Antibody substitutions at the surface of an Arm DNA-binding domain

The binder covers a surface made of strands with acidic and aromatic side chains, an arginine-bearing loop and one face of a helix. That surface belongs to an Arm DNA-binding domain-containing protein from Bacteroidota, and the binder is an antibody Fv.

Target: MMKSNQTLAILFWHRKSRVNKNGYAPIICRITIDGLEDEFWTAKKVHIDEWDIEDKRAVKGKDFKTVDSALDTIRVNLDAYFLVLRTQY

Starting design: VH: QVQLEQSGAEVKKPGSSVKVSCKASGPNVTDDAISWVRQAPGQGLEWMGRILIYRGLANYAQKFQGRVTFTADKSTATSYMELRSLKSEDTAVYYCARDVRGTDREAMDVWGLGTTVTVSS VL: DIVMTQSPLSLPVIPGEPASISCRSSQSLLNPFGYTYLDWYLQKPGQSPQLLIYLVSNRFSGVPDRFSGSGSGTDFTLTISRVEAEDVGVYYCLQGGLFGRYTFGGGTKLEIK

Predicted starting complex, target first:
């Protein structure tokens, strides 16, 4: 079956414009498939001082490994979901 | 704090286009998305799509794909919905709403007052 | 598209009594992030819609605590513990799945008997 070559791009970023009173801001997942983009909250927050913009992961905090592991799990889940999306779009 | 002001009512003929504006005022209005929702007389709410203001990118409901275009002008904090090839079934009140989905908070938390578009021969 | 079915279509209530509105989706609304974008909106007569509940059960700022949301998977409920006259209007559920293909329920008109 000949299909267009679709790719899934996943970007995690820290939405510092939404920082709360304790200095925490949500980690957002941006999904791109062939120019279609959407953004979702990862259900994780990290302190504005504890996000590495260059490496796009949590660092320094007590729980940074747990946060980074959750982001890895989200990437796996999205890869599986993407297989389903390709059959529908 | 955020307010959305929509352009005034319009009367259009079938086959023409309409462009409704939605101007945001308040803090940080360019960081969010704008959703467009319409409501035909006596009917329920119908989501048309949304535009991510910062990205300038839009997602459309499948029903409107190909007939609607969302745009935004960051310098004026104004978003636009253009619906083409109008039919009488497009007669409705068109709402814009701030869409903060992508945070841990609300979805469409601020709504405009609506713009009535009437399509008649 | 995900279909959202609300029941009942019309709900006459005596003031002071509880009310319950159901919303059912055609497929599970659990997203890959482990939560559900399911909102409830109220449109009072002559007004724009207003947000009541987001993420299934969170009350929006200023919404009275007599409003509560619950549910998971495909079945969701908005509960009003003691209906007041100001609660009249049409209630809508909304699902927000991946890629922003939101779908409203058909609406439930709450009326005072």
């Amino acid at each position: 079956m000949m299909k267009s070559n679709q790719t899934l791009a996943i970007l995690f970023w820290h939405r510092k414009s939404r920082v709360n009173k304790n200095g925490y801001a949500p980690i957002i997942c941006r999904i791109t498939i062939d120019g279609l983009e959407d953004e979702f909250w990862t259900a994780k927050k990290v302190h504005i001082d504890e996000w590495d913009i260059e490496d796009k992961r949590a660092v320094k905090g007590k729980d940074f490994k747990t946060v980074d592991s959750a982001l890895d799990t989200i990437r796996v889940n999205l890869d599986a979901y993407f297989l389903v999306l390709r059959t529908q779009y | 704090q955020v307010q959305l002001e929509q352009s005034g009512a319009e009367v259009k003929k079938p086959g023409s286009s309409v462009k409704v504006s939605c101007k945001a005022s308040g803090p940080n209005v360019t960081d969010d998305a704008i959703s467009w929702v319409r409501q035909a007389p006596g009917q329920g709410l119908e989501w048309m799509g949304r535009i991510l203001i910062y990205r300038g990118l839009a997602n459309y409901a499948q029903k409107f794909q190909g007939r609607v275009t969302f745009t935004a002008d960051k310098s004026t904090a104004t978003s636009y919905m253009e619906l083409r090839s109008l039919k009488s079934e497009d007669t409705a009140v068109y709402y814009c709403a701030r869409d903060v989905r992508g945070t841990d908070r609300e979805a469409m938390d601020v709504w405009g007052l609506g713009t009535t578009v009437t399509v008649s021969s | 598209d995900i279909v959202m079915t609300q029941s009942p279509l019309s709900l006459p209530v005596i003031p002071g009594e509880p009310a319950s509105i159901s919303c059912r989706s055609s497929q599970s609304l659990l997203n890959p992030f482990g939560y559900t974008y399911l909102d409830w909106y109220l449109q009072k007569p002559g007004q724009s819609p207003q947000l009541l509940i987001y993420l299934v059960s969170n009350r929006f700022s200023g919404v009275p605590d007599r409003f509560s949301g619950s549910g998971s998977g495909t079945d969701f409920t908005l509960t009003i513990s003691r209906v007041e006259a100001e609660d009249v209007g049409v209630y809508y559920c909304l699902q927000g799945g991946l890629f922003g293909r939101y779908t409203f329920g058909g609406g439930t008109k709450l009326e005072i008997k």

Numbering runs sequentially along each chain rather than following an antibody scheme. All structures and outcomes here are model predictions, untested by experiment. Each round modifies the current lead, initially the starting design.

Round 1. Heavy-chain T to N at position 103 and R to A at position 105 leave predicted binding about level. Heavy-chain N103 hydrogen-bonds to target R15 but no longer packs against R18, while heavy-chain A105 removes a positive charge near target R18 and touches W41. Heavy-chain D104 loses its packing, so gains and losses may cancel. The lead stays.

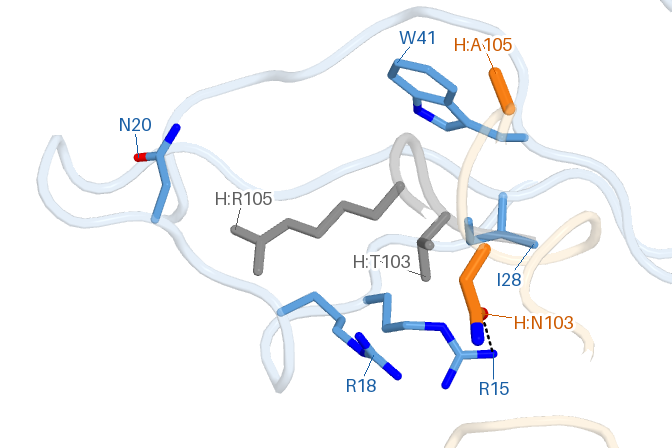
Heavy-chain T103N and R105A near target R15, R18 and W41, with old side chains gray, new ones orange and target residues blue. These views use one predicted model apiece and draw its polar contacts as dashes; only those that persist from model to model count as bonds in the text.

Round 2. The variant with heavy-chain D to P at position 32, L to V at position 52 and R to G at position 55 is predicted to bind far less tightly. It cannot be placed reliably on the target. Heavy-chain D32 had paired with target R15 and R18, and heavy-chain R55 with target E37. Removing those salt bridges plausibly hurts, though no substitution is isolated. The lead stays.

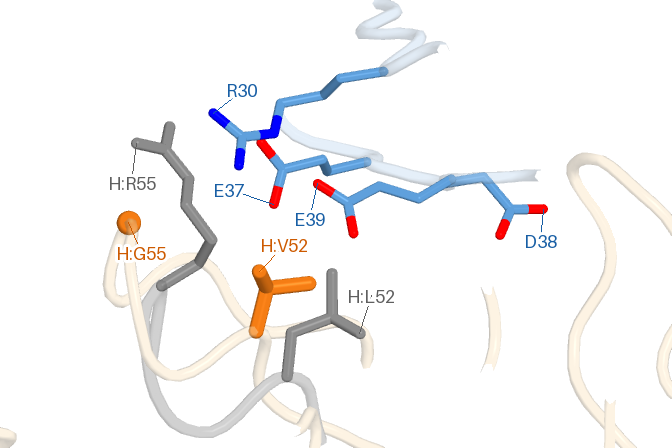
Heavy-chain R55G and L52V beside target R30, E37, D38 and E39.

Round 3. By the model's reckoning, heavy-chain V to D at position 100 with light-chain L to F at position 98 makes a stronger binder. The aspartate turns simple packing against target R18 into a salt bridge. The phenylalanine keeps target F40, trades Y81 for I31 and L85, and hydrogen-bonds to Y89 through its backbone. Either could help, and both enter the new lead.

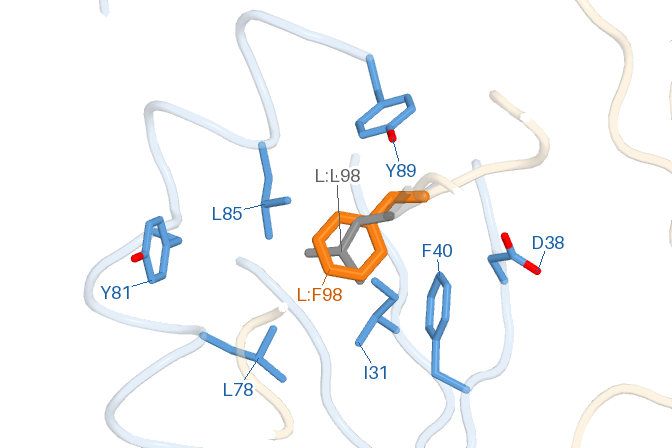
Light-chain L98F among target I31, F40, Y81, L85 and Y89.

Round 4. Next come heavy-chain Y to D at position 54 and D to G at position 104, and the modelled binding is looser. The tyrosine had packed against target W13, R15 and E39 and hydrogen-bonded to E39; the short aspartate holds none of these. Glycine gives up the salt bridge to target K45. Both losses are plausible causes, and the lead stays.

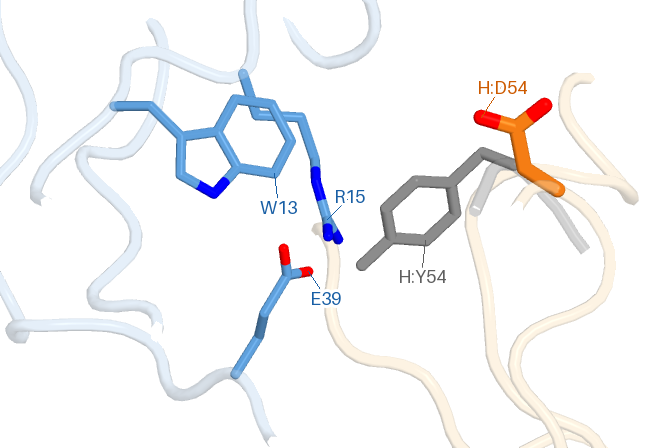
Heavy-chain Y54D beside target W13, R15 and E39.

Round 5. With light-chain G to Y at position 97 and F to R at position 98, the modelled complex seems far more loosely bound. The tyrosine only grazes target Y81. The arginine retains target F40 but loses I31, L85 and Y89, suggesting that a charge is poorly suited to this hydrophobic patch. The lead stays.

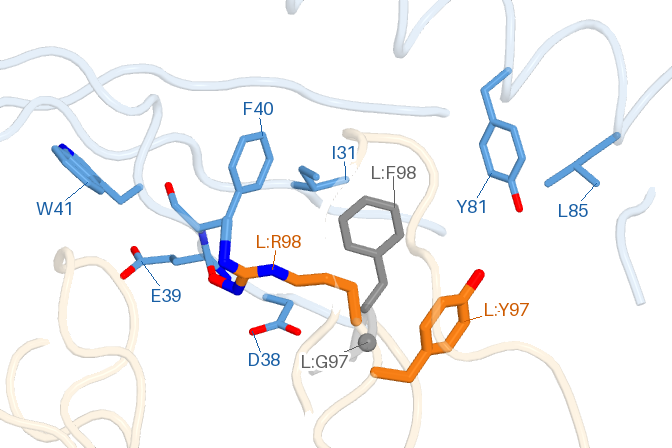
Light-chain F98R and G97Y near target I31, F40, Y81 and L85.

Round 6. Given heavy-chain D to V at position 104 and light-chain F to M at position 33, the binder is expected to bind less readily. Valine touches target W41 but cannot pair with K45. Methionine keeps target F40 and I74 while losing C29 and T42, perhaps filling the space less well than a ring. The lead stays.

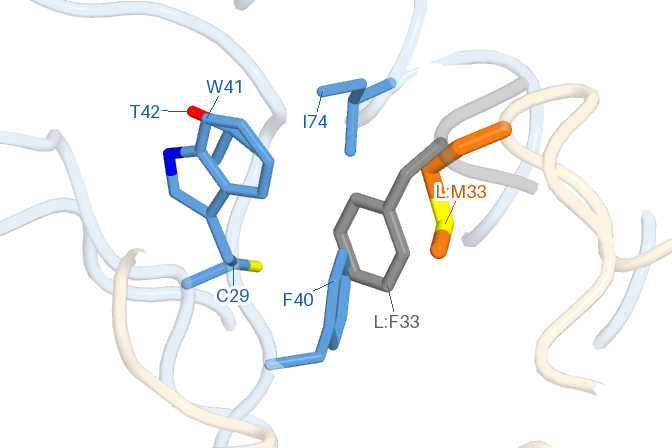
Light-chain F33M among target C29, F40, T42 and I74.

Round 7. For heavy-chain L to N at position 57 and D to Y at position 104, predicted binding moves downward. Asparagine largely gives up the leucine's packing on target E37. Tyrosine spreads across target R18, P26, W41 and K45, but forfeits the K45 salt bridge. Wider contact apparently does not offset the losses, and the lead stays.

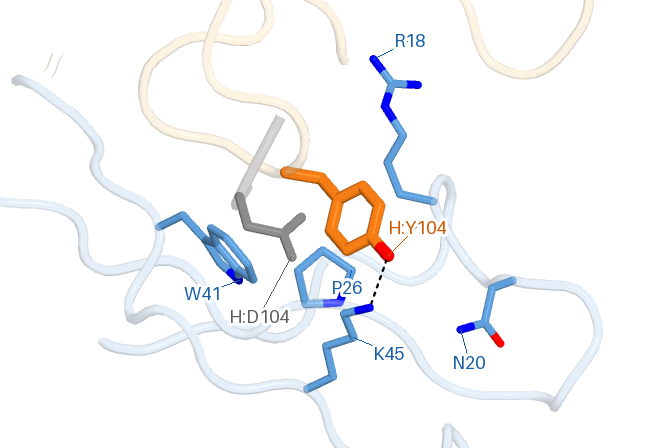
Heavy-chain D104Y near target R18, P26, W41 and K45, with the old binder laid onto the new pose.

Round 8. The variant with heavy-chain Y to N at position 54 and light-chain Y to F at position 35 is predicted to bind less tightly. Asparagine, like aspartate before it, keeps none of the tyrosine's contacts. Phenylalanine still packs against target W41 and A43, but lacks the hydroxyl that bonded to the W41 backbone. Either loss could matter, and the lead stays.

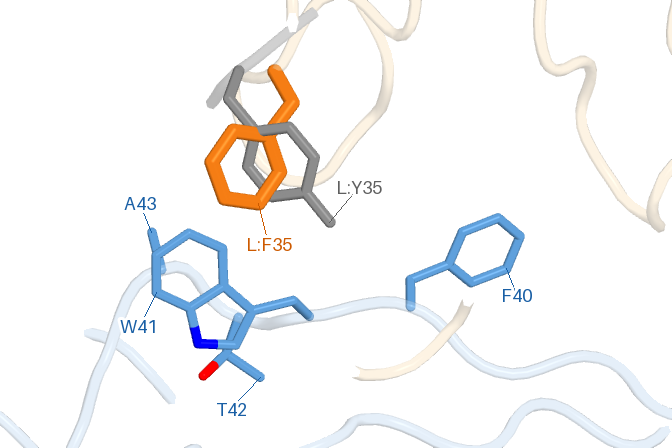
Light-chain Y35F beside target W41, T42 and A43.

Round 9. The model rates light-chain P to D at position 32, F to R at position 33 and Y to W at position 37 a much weaker binder. Aspartate abandons the proline's contacts with target N77, L78 and Y81. Arginine bonds to the target's W41 backbone but loses C29 and I74, while tryptophan packs against F40. Placing charges against this largely nonpolar surface probably costs more than is gained. The lead stays.

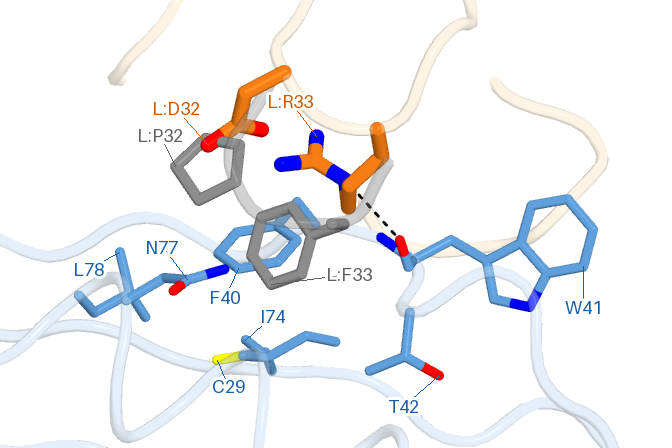
Light-chain F33R and P32D near target C29, F40, W41, I74, N77 and L78.

Round 10. Light-chain P to W at position 32 and F to Y at position 99 are evaluated next, giving looser predicted binding. Tryptophan reaches target L85 but loses the backbone hydrogen bond to N77. Tyrosine keeps target I33 and a backbone bond to D38, but sheds packing that includes I31, L36 and Y89. Their separate effects are unresolved, and the lead stays.

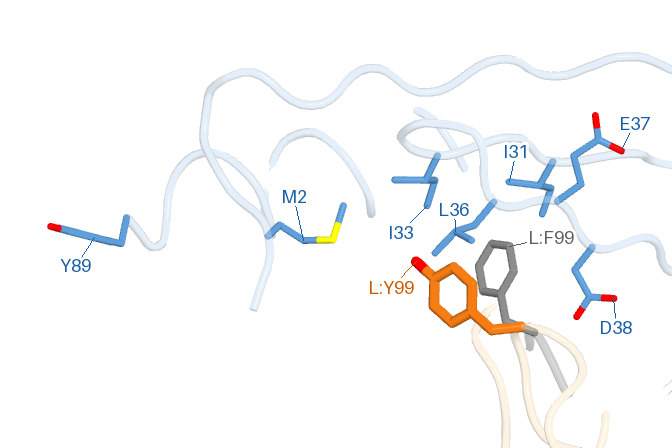
Light-chain F99Y near target I31, I33, L36, D38 and Y89.

Round 11. With heavy-chain D to N at position 31, R to L at position 55 and D to I at position 104, predicted binding is far weaker. No dependable arrangement of the complex emerges. The original side chains had formed salt bridges with target R15 and R18, E37 and E39, and K45, respectively. Neutralizing all three likely removes too much charge pairing. The lead stays.

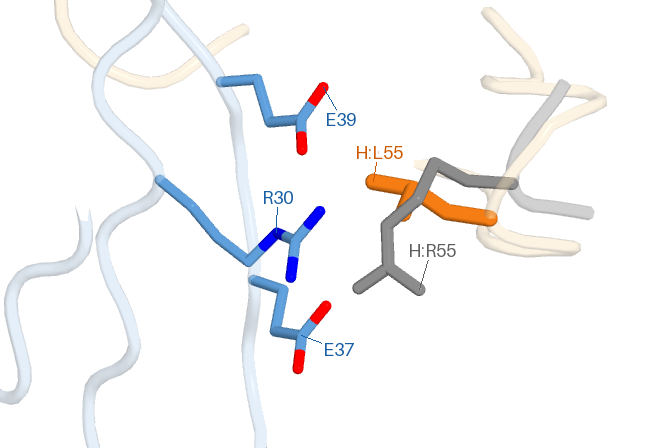
Heavy-chain R55L near target R30, E37 and E39, with the variant laid onto the earlier design's pose.

Round 12. Carrying heavy-chain R to E at position 101 and R to G at position 105, plus light-chain F to I at position 98, the binder is expected to bind more readily. Glutamate packs against target W41, where arginine had made a backbone bond to R15. Glycine replaces a side chain without lasting contact, and isoleucine shifts from target I31, F40 and L85 to Y81. Less positive charge near the target's basic loop may help, but credit cannot be divided. All three enter the new lead.

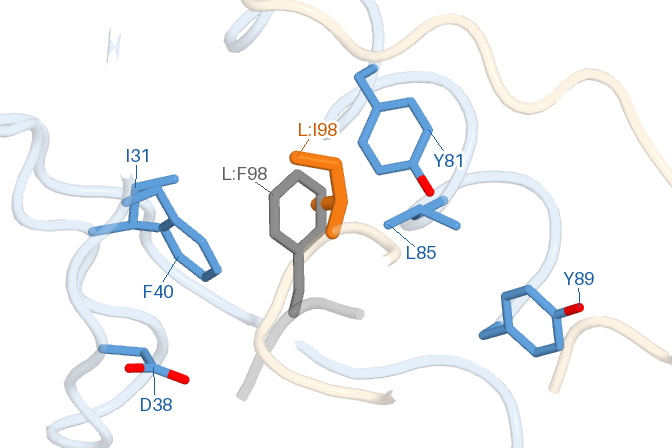
Light-chain F98I near target I31, F40, Y81 and L85.

Round 13. For light-chain Y to R at position 37 and G to P at position 100, predicted binding moves upward. Their own contacts do not explain this: arginine only brushes target W41, and proline has no persistent partner. Elsewhere, heavy-chain D100 gains a salt bridge to target R15 and heavy-chain T103 packs against target K45, so the effect may be indirect. Both substitutions enter the new lead.

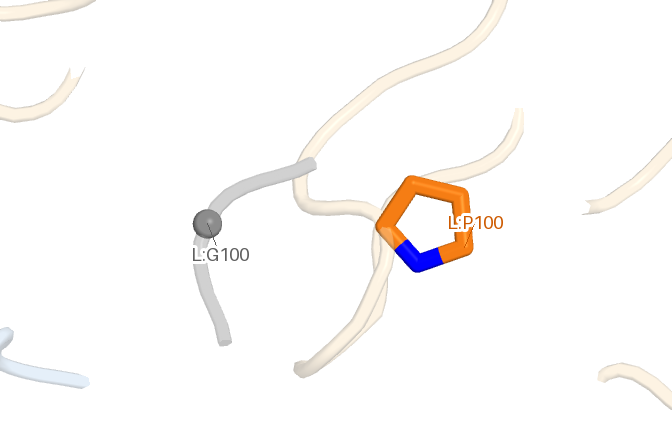
Light-chain G100P, with the old binder laid onto the new pose and no target residue close enough to draw.

Round 14. The variant with light-chain R to S at position 37 and F to Y at position 99 is predicted to bind about as tightly as the current lead. Serine drops a marginal contact with target W41, and tyrosine exchanges a faint touch on Y81 for packing on M1. Neither original side chain seems essential in this setting. The lead stays.

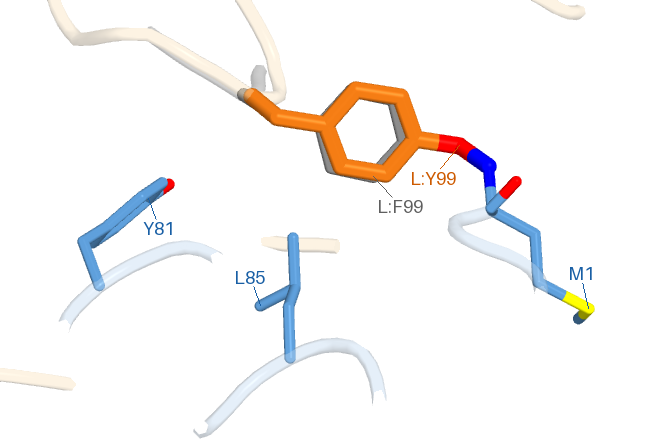
Light-chain F99Y near target M1, Y81 and L85.

Round 15. By the model's reckoning, heavy-chain D to Y at position 32 with light-chain Y to D at position 35 makes a weaker binder. The first removes a salt bridge to target R18. The second loses the hydrogen bond to the target's W41 backbone and nearly all packing on W41, T42 and A43. Each site seems better served by its original chemistry, and the lead stays.

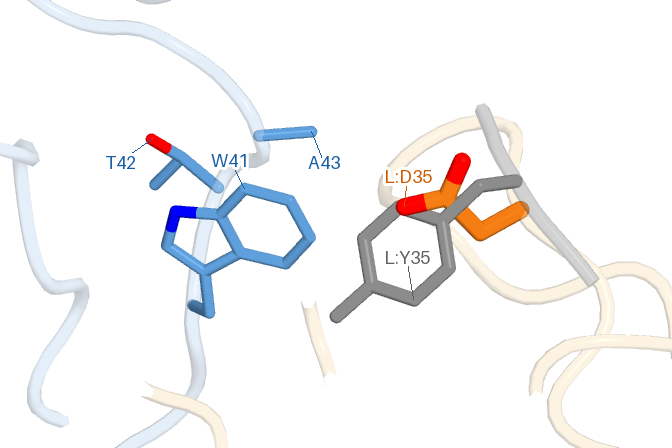
Light-chain Y35D beside target W41, T42 and A43.

The best design overall is the lead from round 13, predicted to bind far better than the start, with a confidently modelled interface. It carries heavy-chain D100, E101 and G105, and light-chain R37, I98 and P100.

Final design: VH: QVQLEQSGAEVKKPGSSVKVSCKASGPNVTDDAISWVRQAPGQGLEWMGRILIYRGLANYAQKFQGRVTFTADKSTATSYMELRSLKSEDTAVYYCARDDEGTDGEAMDVWGLGTTVTVSS VL: DIVMTQSPLSLPVIPGEPASISCRSSQSLLNPFGYTRLDWYLQKPGQSPQLLIYLVSNRFSGVPDRFSGSGSGTDFTLTISRVEAEDVGVYYCLQGGIFPRYTFGGGTKLEIK

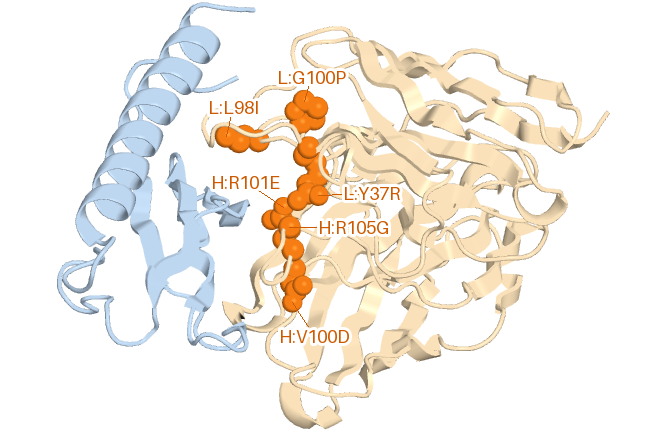
The whole final complex, with the target pale blue, the binder pale orange and side chains that differ from the start shown as orange spheres.

The predictions favor a binder that matches charge region by region, although substitutions always come in groups, so individual preferences are inferred. Target R15 and R18 suit aspartates at heavy-chain positions 31, 32 and 100, and target K45 suits heavy-chain D104. The target's acidic E37, D38 and E39 pair with heavy-chain R50 and R55 and light-chain R101.

The models also favor tyrosines that both pack and hydrogen-bond: heavy-chain Y54 at target W13, R15 and E39, and light-chain Y35 at target W41. The hydrophobic surface around target F40, I74, L78 and Y81 suits light-chain P32, F33 and a nonpolar residue such as isoleucine at position 98. The substitutions to avoid are those that put charges on that patch, remove the established salt bridges, or replace these two tyrosines with short polar side chains.